The target is a DUF1462 family protein from the Terrabacteria group, possibly just one domain of it: MEQPVTVRIFGTLIACREGTVDAWRDTAAFARRALGKRFGNRVAVEYYALFSPEMDRFPEVVALVAAGQGQVPLVFVEGELLSSGGKVSVPDIRRRLEAIGLKPQL

The site is mostly loops with some adjoining helix, and the binder is a nanobody that starts as: EVQLVESGGGLVQPGGSLRLSCAASDYPVSDLNTGWYRQAPGKGREFVAAIFISGSTNYADSVKGRFTISRDNSKNTVYLQMNSLRAEDTAVYYCAALDVLRTGRLYWGQGTQVTVSS

The two are predicted to dock like this:
């Protein structure tokens, strides 16, 4: 039984009065679908929002953002930072997954 | 650069109440996701409550129904009303603000001590 490679995306809620949008959660859902088509169940994509209880599992991420050494959104692959700030890049995630040995499914 | 100053901590008996204030400067609090973390001796920082730009709120399970976060844009301040305080609420309480619209950076205040003791 093989454990999937974990992609973690850290974002936050951005909302206006008429449309509460967690844009980074939507981006994470898109990444999950796209990476799932390519790698099947060998990749798991998780999303965590700052200012949520789940962040207590990730004090190192909170510390990075607080120190100015990372900016929302942050993307980690198997615990290593891939990107911070800007956009979440599915192609960059795919390339990192392939570099660590994940093979596309046919 | 966002600066945050907490106030309102102190010594209180179990069952008592305190209101913490987090005054922001150099940027409107209405454009920040703002929240409270706490850190008890020998423990890591723990999420307590947040209020988002939209006005939506989020709470840790351990404080739901006892703590209320609110925001007063005219005073550029976020409040944490803490009721029914317990010994386990003893901690340094830190205000945190995420500048989601510009830098993506998280800012911390210096903290205010809350001690719940008989």
């Amino acid at each position: 039984m093989e454990q999937p490679v974990t992609v973690r995306i850290f974002g936050t809620l951005i909302a206006c009065r008429e449309g509460t949008v967690d844009a980074w959660r939507d981006t994470a859902a898109f990444a999950r679908r796209a990476l799932g088509k390519r790698f099947g169940n060998r990749v798991a994509v998780e999303y965590y929002a700052l200012f949520s209880p789940e962040m207590d599992r990730f004090p190192e991420v909170v510390a990075l953002v607080a120190a100015g050494q990372g900016q929302v959104p942050l993307v980690f692959v198997e615990g290593e930072l891939l990107s911070s700030g800007g956009k979440v890049s599915v192609p960059d995630i795919r390339r990192r997954l392939e570099a660590i040995g994940l093979k596309p499914q046919l | 650069e966002v600066q945050l100053v907490e106030s309102g901590g102190g010594l209180v008996q179990p069952g008592g109440s305190l209101r913490l204030s987090c005054a922001a400067s150099d940027y409107p609090v209405s454009d920040l996701n703002t929240g409270w973390y706490r850190q008890a001796p020998g423990k890591g920082r723990e999420f307590v409550a947040a209020i988002f730009i939209s006005g939506s709120t989020n709470y840790a399970d351990s404080v739901k129904g006892r703590f209320t976060i609110s925001r007063d844009n005219s005073k550029n301040t976020v409040y944490l009303q803490m009721n029914s305080l317990r010994a386990e609420d003893t901690a340094v309480y830190y205000c945190a603000a995420l500048d989601v619209l510009r830098t993506g950076r998280l800012y911390w205040g210096q903290g205010t001590q809350v001690t719940v003791s008989s």

Numbering runs sequentially along each chain, with no antibody scheme. All structures and changes in binding here are computed predictions rather than measurements.

At the start, target F51 is surrounded by binder side chains, including Y37, F47, A50, F52, A96 and L98. Binder N33 hydrogen-bonds to target T12 and the L13 backbone, while CDR3 and W108 reach target I14, V62, V65, A66 and V72. Every substitution below is in the binder.

With N33E/L98V applied, predicted binding stays about the same. In CDR1, E33 keeps the hydrogen bond to target T12 but only packs against L13. In CDR3, the shorter V98 retains target F51 and gives up T12, L50 and V72. Framework Y37 gains a bond to the target's L50 backbone, which may compensate. The starting design stays.

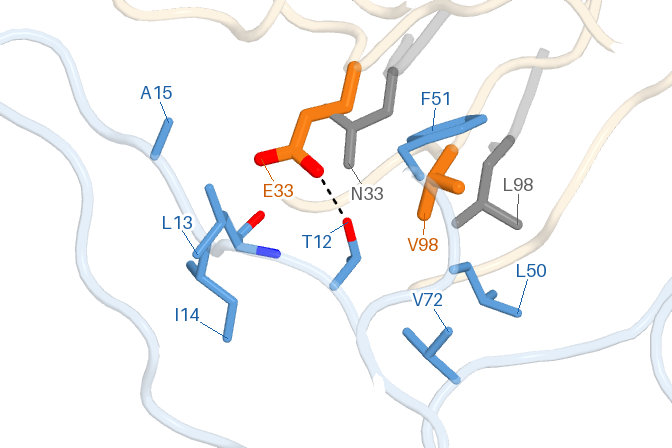
N33E/L98V near target T12, L13 and F51, with old side chains gray, new ones orange and target residues blue. Here and below, any dashes link polar atoms that lie close in one sampled model; the text counts only contacts that most of the models share.

If the binder is edited by N33D/G35H, it is expected to bind far less strongly. The variant cannot be placed reliably on the target, so there are no new contacts to read. Binder G35 lies at the edge of target F51, and a histidine may not fit there, though the new charge at 33 could also matter.

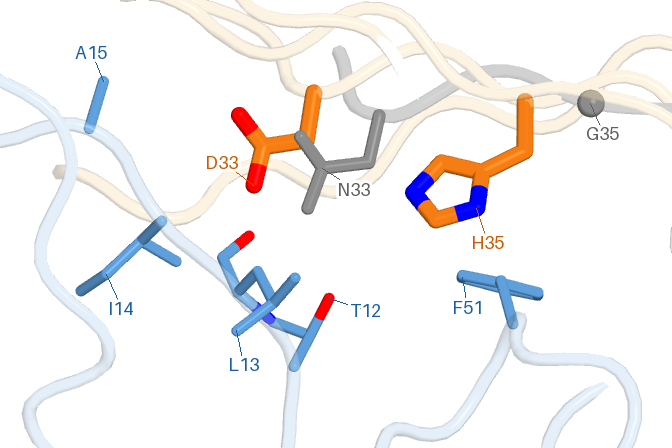
N33D/G35H with target T12, L13 and F51.

Here's what I53N/L106I does: it leaves predicted affinity roughly unchanged. In CDR2, N53 rests against target A15, which isoleucine only grazed. In CDR3, I106 keeps target V65 but loses leucine's contacts with F51 and A66. The gains and losses may cancel, and neither substitution is kept.

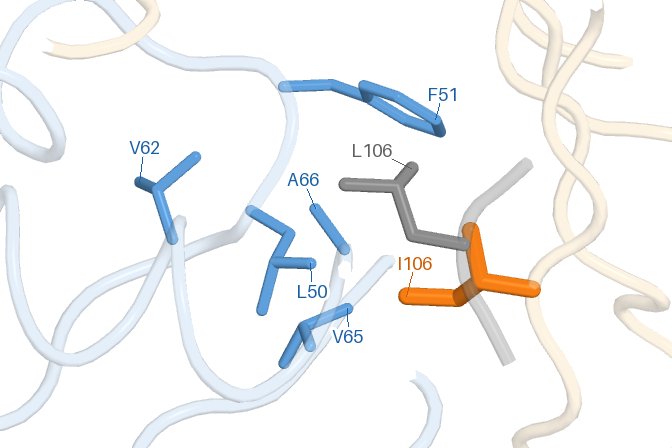
L106I among target F51, V65 and A66.

With L98K/G104S, modelled binding is reduced. K98 keeps only target T12 from leucine's largely hydrophobic surroundings, and S104 loses the backbone hydrogen bond that glycine made with target V72. The binder shifts, and its N33 lets go of target T12. A charge in this greasy patch is a plausible cost, as is the lost backbone pairing.

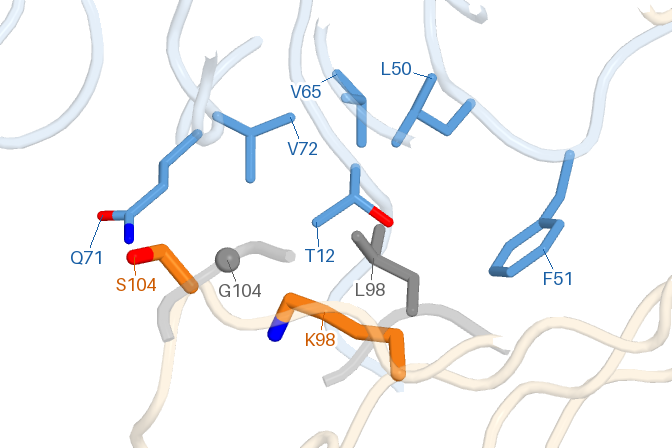
L98K/G104S beside target T12, F51 and V72.

Edited by G104F/L106I, the binder is predicted to bind more strongly. F104 preserves the backbone bond to target V72 and adds packing against W24 and V72. I106 trades target F51 and A66 for L50 and G70, keeps V65, and pairs its backbone with G70. Since L106I brought no gain alongside I53N, the ring covering hydrophobic surface is the likelier driver, though the two may cooperate. This becomes the best design so far.

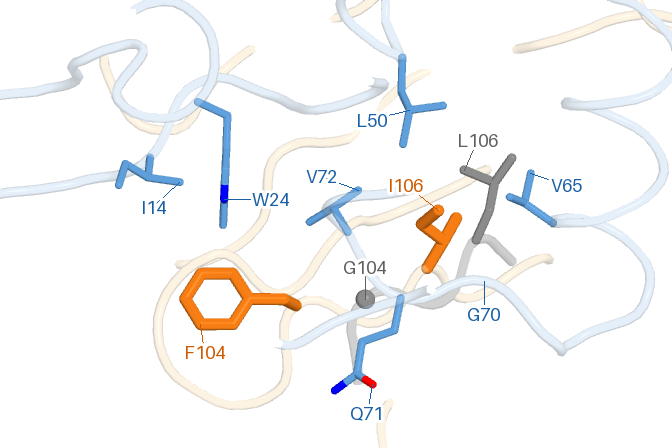
G104F/L106I with target W24, V65, G70 and V72.

Here's what N33F/S54Q does to that design: it lowers predicted affinity sharply. F33 still touches target F51 but cannot make asparagine's hydrogen bonds to T12 and L13, and binder F52 loses contact with target F51. Q54 reaches target G19, where serine only brushed T20. The missing polar bonds look like the main cost.

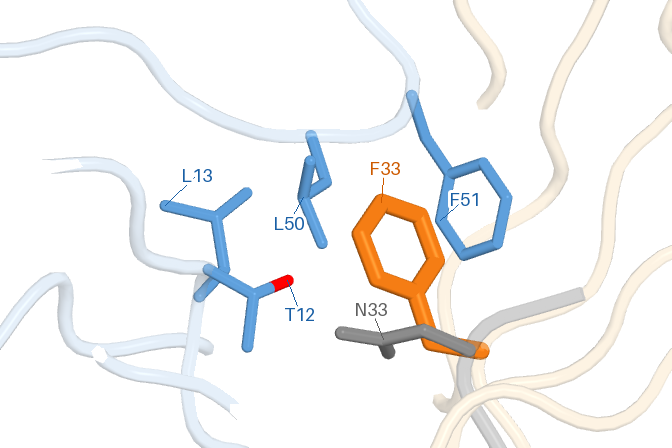
N33F next to target T12, L13 and F51.

With T103H/F104L applied, computed binding is greatly reduced. T103 had a backbone hydrogen bond to target Q71, whereas H103 finds no lasting contact. L104 keeps target W24 but loses both the packing and the backbone bond at V72, suggesting that this stretch of CDR3 comes loose.

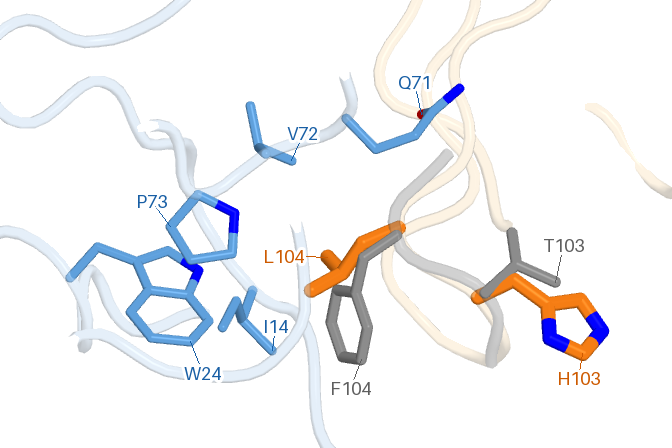
T103H/F104L near target W24, Q71 and V72.

If the binder takes I53L/F104L, it is expected to bind less strongly. L53 lies against target A15 just as isoleucine does in the best design so far. L104, however, only skims target W24, Q71 and V72, and binder N33 loses its bond to target T12. That points more toward position 104 than 53.

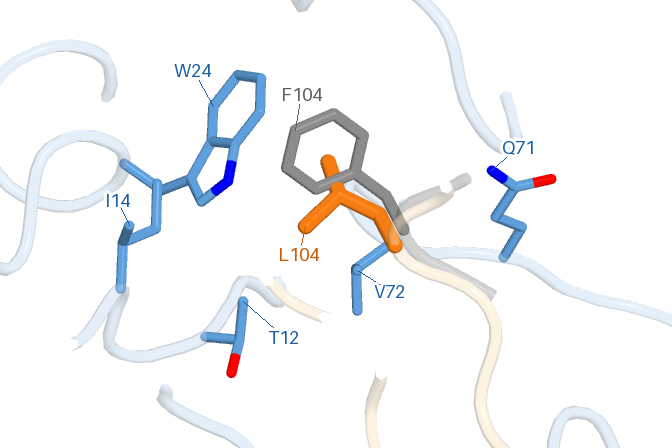
F104L with target W24, Q71 and V72.

As for G35V/L101D, it lowers predicted affinity drastically, and no dependable binding geometry emerges. Binder G35 and L101 only grazed target F51 and A15 respectively, so lost contacts explain little. As with G35H, a side chain at 35 may crowd the pocket for target F51, but neither variant tests that alone.

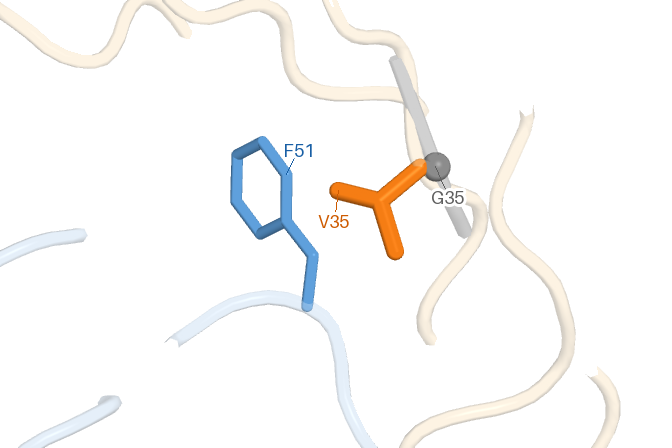
G35V beside target F51.

With F52Y/I53V, predicted binding is roughly maintained. Y52 keeps target L13 and swaps packing on F51 for a hydrogen bond to its backbone, while binder N58 loses its own bond to that backbone. V53 still meets target A15. It looks like an even trade, and the best design so far is unchanged.

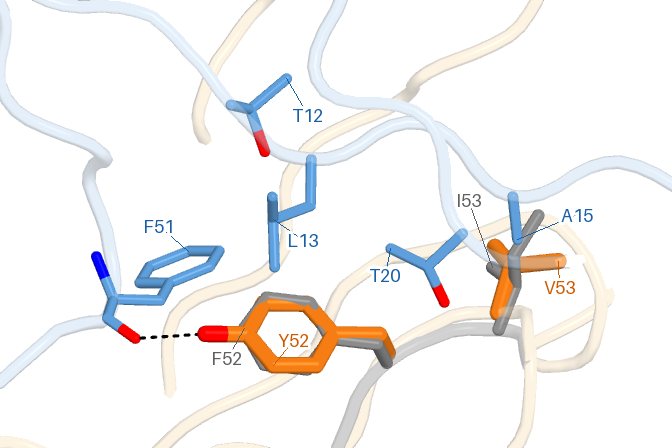
F52Y/I53V near target L13, A15 and F51.

Given F52W/L98Y, the binder is predicted to bind far less strongly. Both larger rings keep their predecessors' target partners: L13 and F51 for W52, and T12, F51 and V72 for Y98. Nearby, though, binder F104 loses its hold on target V72, and binder T103 its bond to target Q71. The added bulk may push CDR3 out of place.

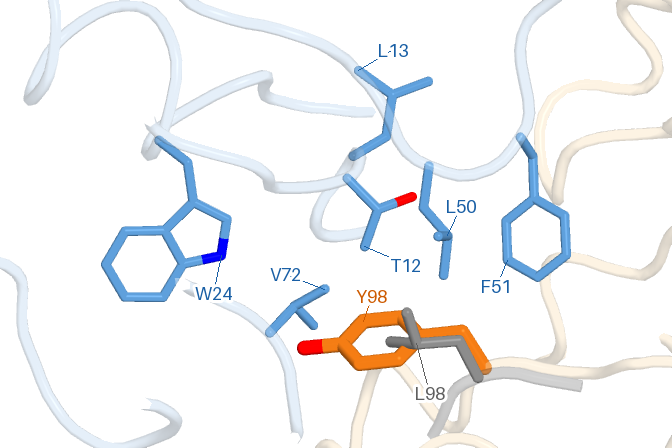
L98Y among target T12, F51 and V72.

Here's what F104L/I106F does: it lowers computed affinity. L104 touches target V72 but lacks the backbone bond and the W24 contact. F106 gains target F51 while giving up G70, hydrogen bond included. Extra hydrophobic contact apparently does not replace the backbone pairing between the two loops.

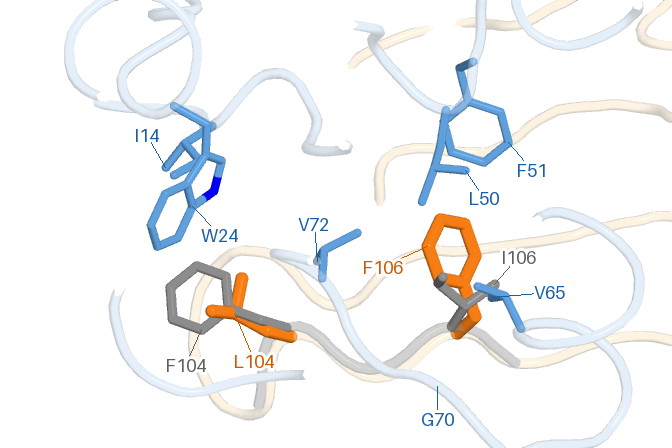
F104L/I106F with target W24, F51, G70 and V72.

With R105N/I106F applied, binding is expected to weaken. R105 bonded to the target's G68 backbone and lay against Q71, while N105 hydrogen-bonds to target Q71. F106 again trades target G70 for F51, and binder F104 loses its backbone bond to target V72. A ring at 106 may disturb that pairing.

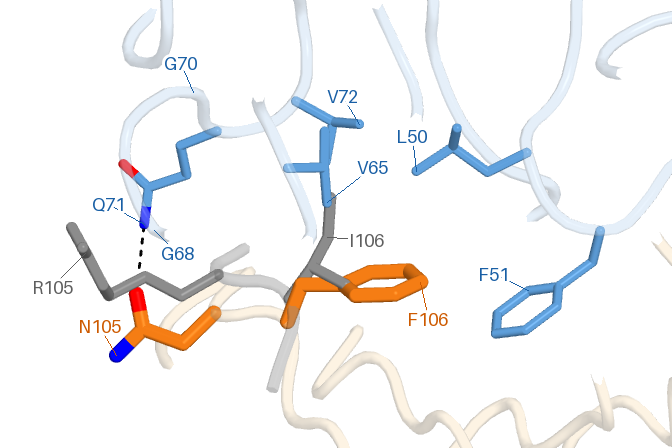
R105N/I106F near target F51, G68, G70 and Q71.

If the binder is edited by L98V/T103S, it is predicted to bind more strongly. V98 keeps target T12 and F51 but releases V72, which binder I106 now reaches. S103 retains threonine's backbone bond to target Q71, and binder Y37 gains target M55. Smaller side chains may let CDR3 settle better, but L98V made little difference alongside N33E, so the credit stays with the pair. Both carry forward.

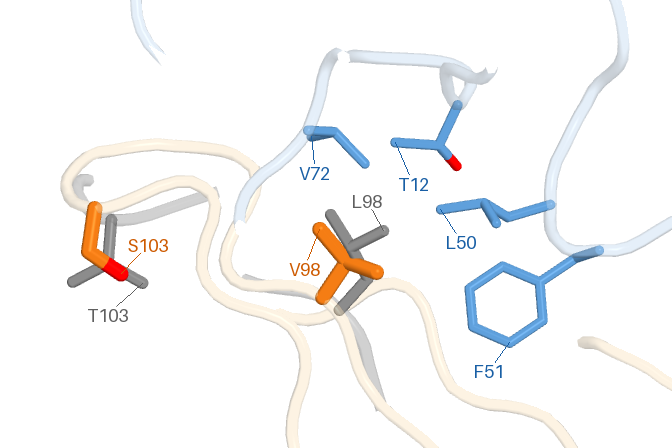
L98V/T103S with target T12, F51 and V72.

Here's what A50L/N58F does to the updated design: it cuts predicted affinity severely, leaving no trustworthy model of the complex. In CDR2, A50 sat against target F51 and N58 hydrogen-bonded to that residue's backbone. Leucine may overfill the pocket, and a phenylalanine side chain cannot supply the bond.

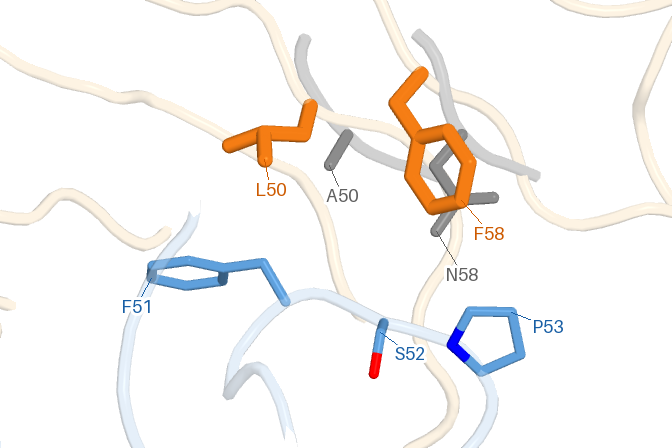
A50L/N58F beside target F51, S52 and P53.

With S54D/R105L, modelled binding is enhanced. D54 packs against and hydrogen-bonds to target T20, which serine hardly reached, and a carboxylate is a natural partner for threonine. L105 replaces arginine's current hydrogen bond to target Q69 with packing and keeps Q71, while the backbone of binder I106 now bonds to target Q69. Either substitution could be responsible, and both join the best design so far.

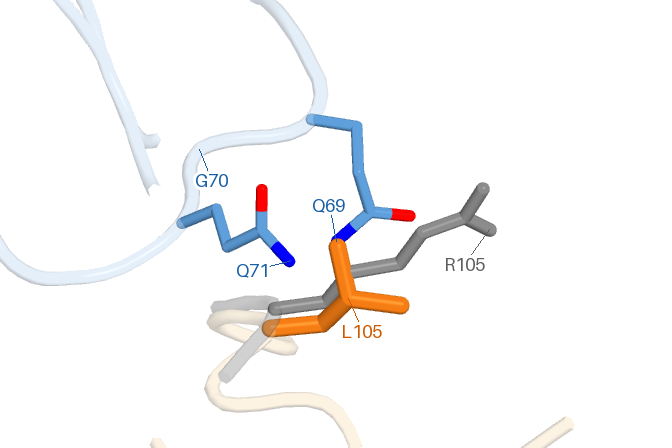
R105L with target Q69, G70 and Q71.

Edited by A96D/Y107F, the binder is expected to bind less strongly. D96 touches target F51 as alanine did, but binder Y37 loses that ring. F107 lacks even tyrosine's faint contact with target Q69, and binder L105 and I106 lose Q69 too. Burying a carboxylate against phenylalanine is probably costly, though both regions suffer.

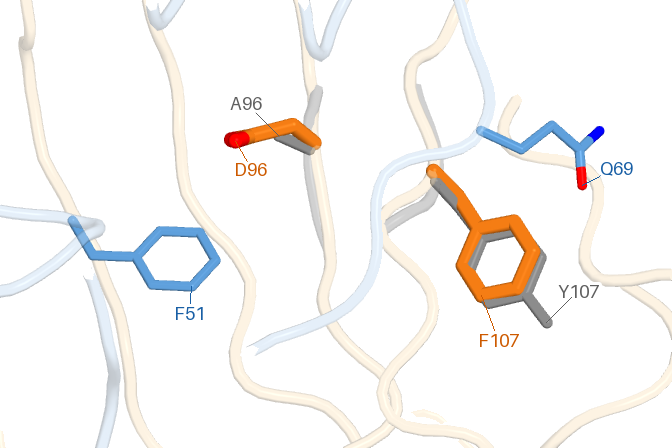
A96D/Y107F near target F51 and Q69.

Here's what Y59V/I106T does: it lowers predicted affinity. Binder position 59 had only a glancing contact with target P53 to lose. T106 keeps target V65 but drops isoleucine's packing on G70 and V72 and its backbone bonds to Q69 and G70. Threonine is likely too small and polar to hold this patch.

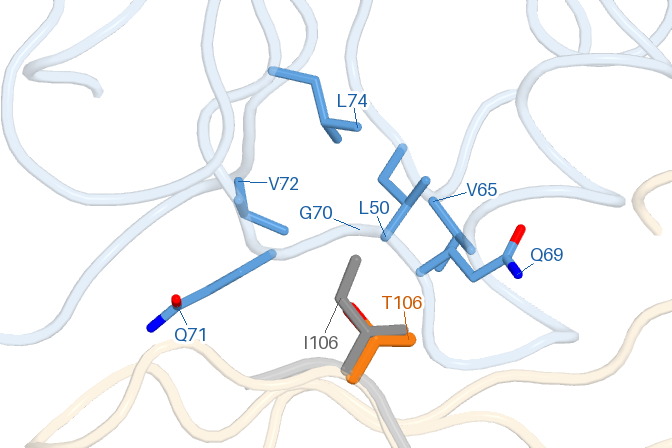
I106T among target V65, Q69, G70 and V72.

With I53V/V98L applied, computed binding is reduced. V53 withdraws from target A15 and T20, and binder D54 loses its bond to the latter. L98 regains target V72, yet binder Y37 and V100 lose their bonds to the backbones of target L50 and A15. I53V was tolerated earlier, so either leucine crowds its neighbors or I53 matters more once D54 is present.

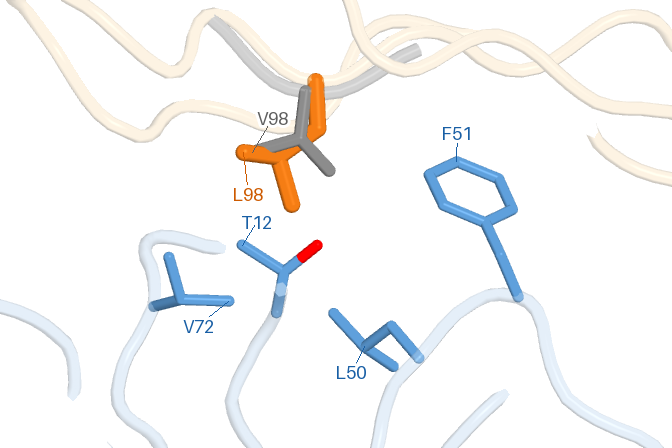
V98L with target T12, L50, F51 and V72.

The best design overall carries S54D/L98V/T103S/G104F/R105L/L106I, has a confidently modelled interface, and is predicted to bind far better than the start: EVQLVESGGGLVQPGGSLRLSCAASDYPVSDLNTGWYRQAPGKGREFVAAIFIDGSTNYADSVKGRFTISRDNSKNTVYLQMNSLRAEDTAVYYCAAVDVLRSFLIYWGQGTQVTVSS

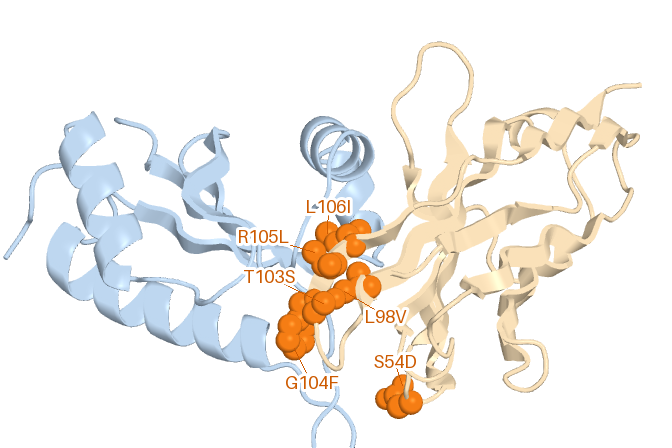
The whole final complex, with the target pale blue, the binder pale orange and side chains that differ from the start as orange spheres.

So what does this target want? Substitutions came in pairs, so single-position preferences are inferences. The predictions favor a snug, uncharged pocket around target F51, with aromatics at binder 37, 47 and 52 and small residues at 35, 50 and 96. Binder 98 does best with a modest aliphatic side chain such as valine. At the rim, they favor hydrogen-bonding groups: binder N33 for target T12 and L13, binder N58 for the target's F51 backbone, and binder D54, beside I53, for target T20.

They also favor a CDR3 whose backbone bonds along target Q69 to V72, supported by a small polar residue at binder 103, phenylalanine at 104, leucine at 105 and isoleucine at 106. The things to avoid are bulk or charge inside the pocket, a nonpolar ring at binder 33, leucine at 104, and phenylalanine or threonine at 106. Variants that lose the backbone pairing with target G70 or V72 are consistently predicted to bind more weakly, even when they gain packing elsewhere.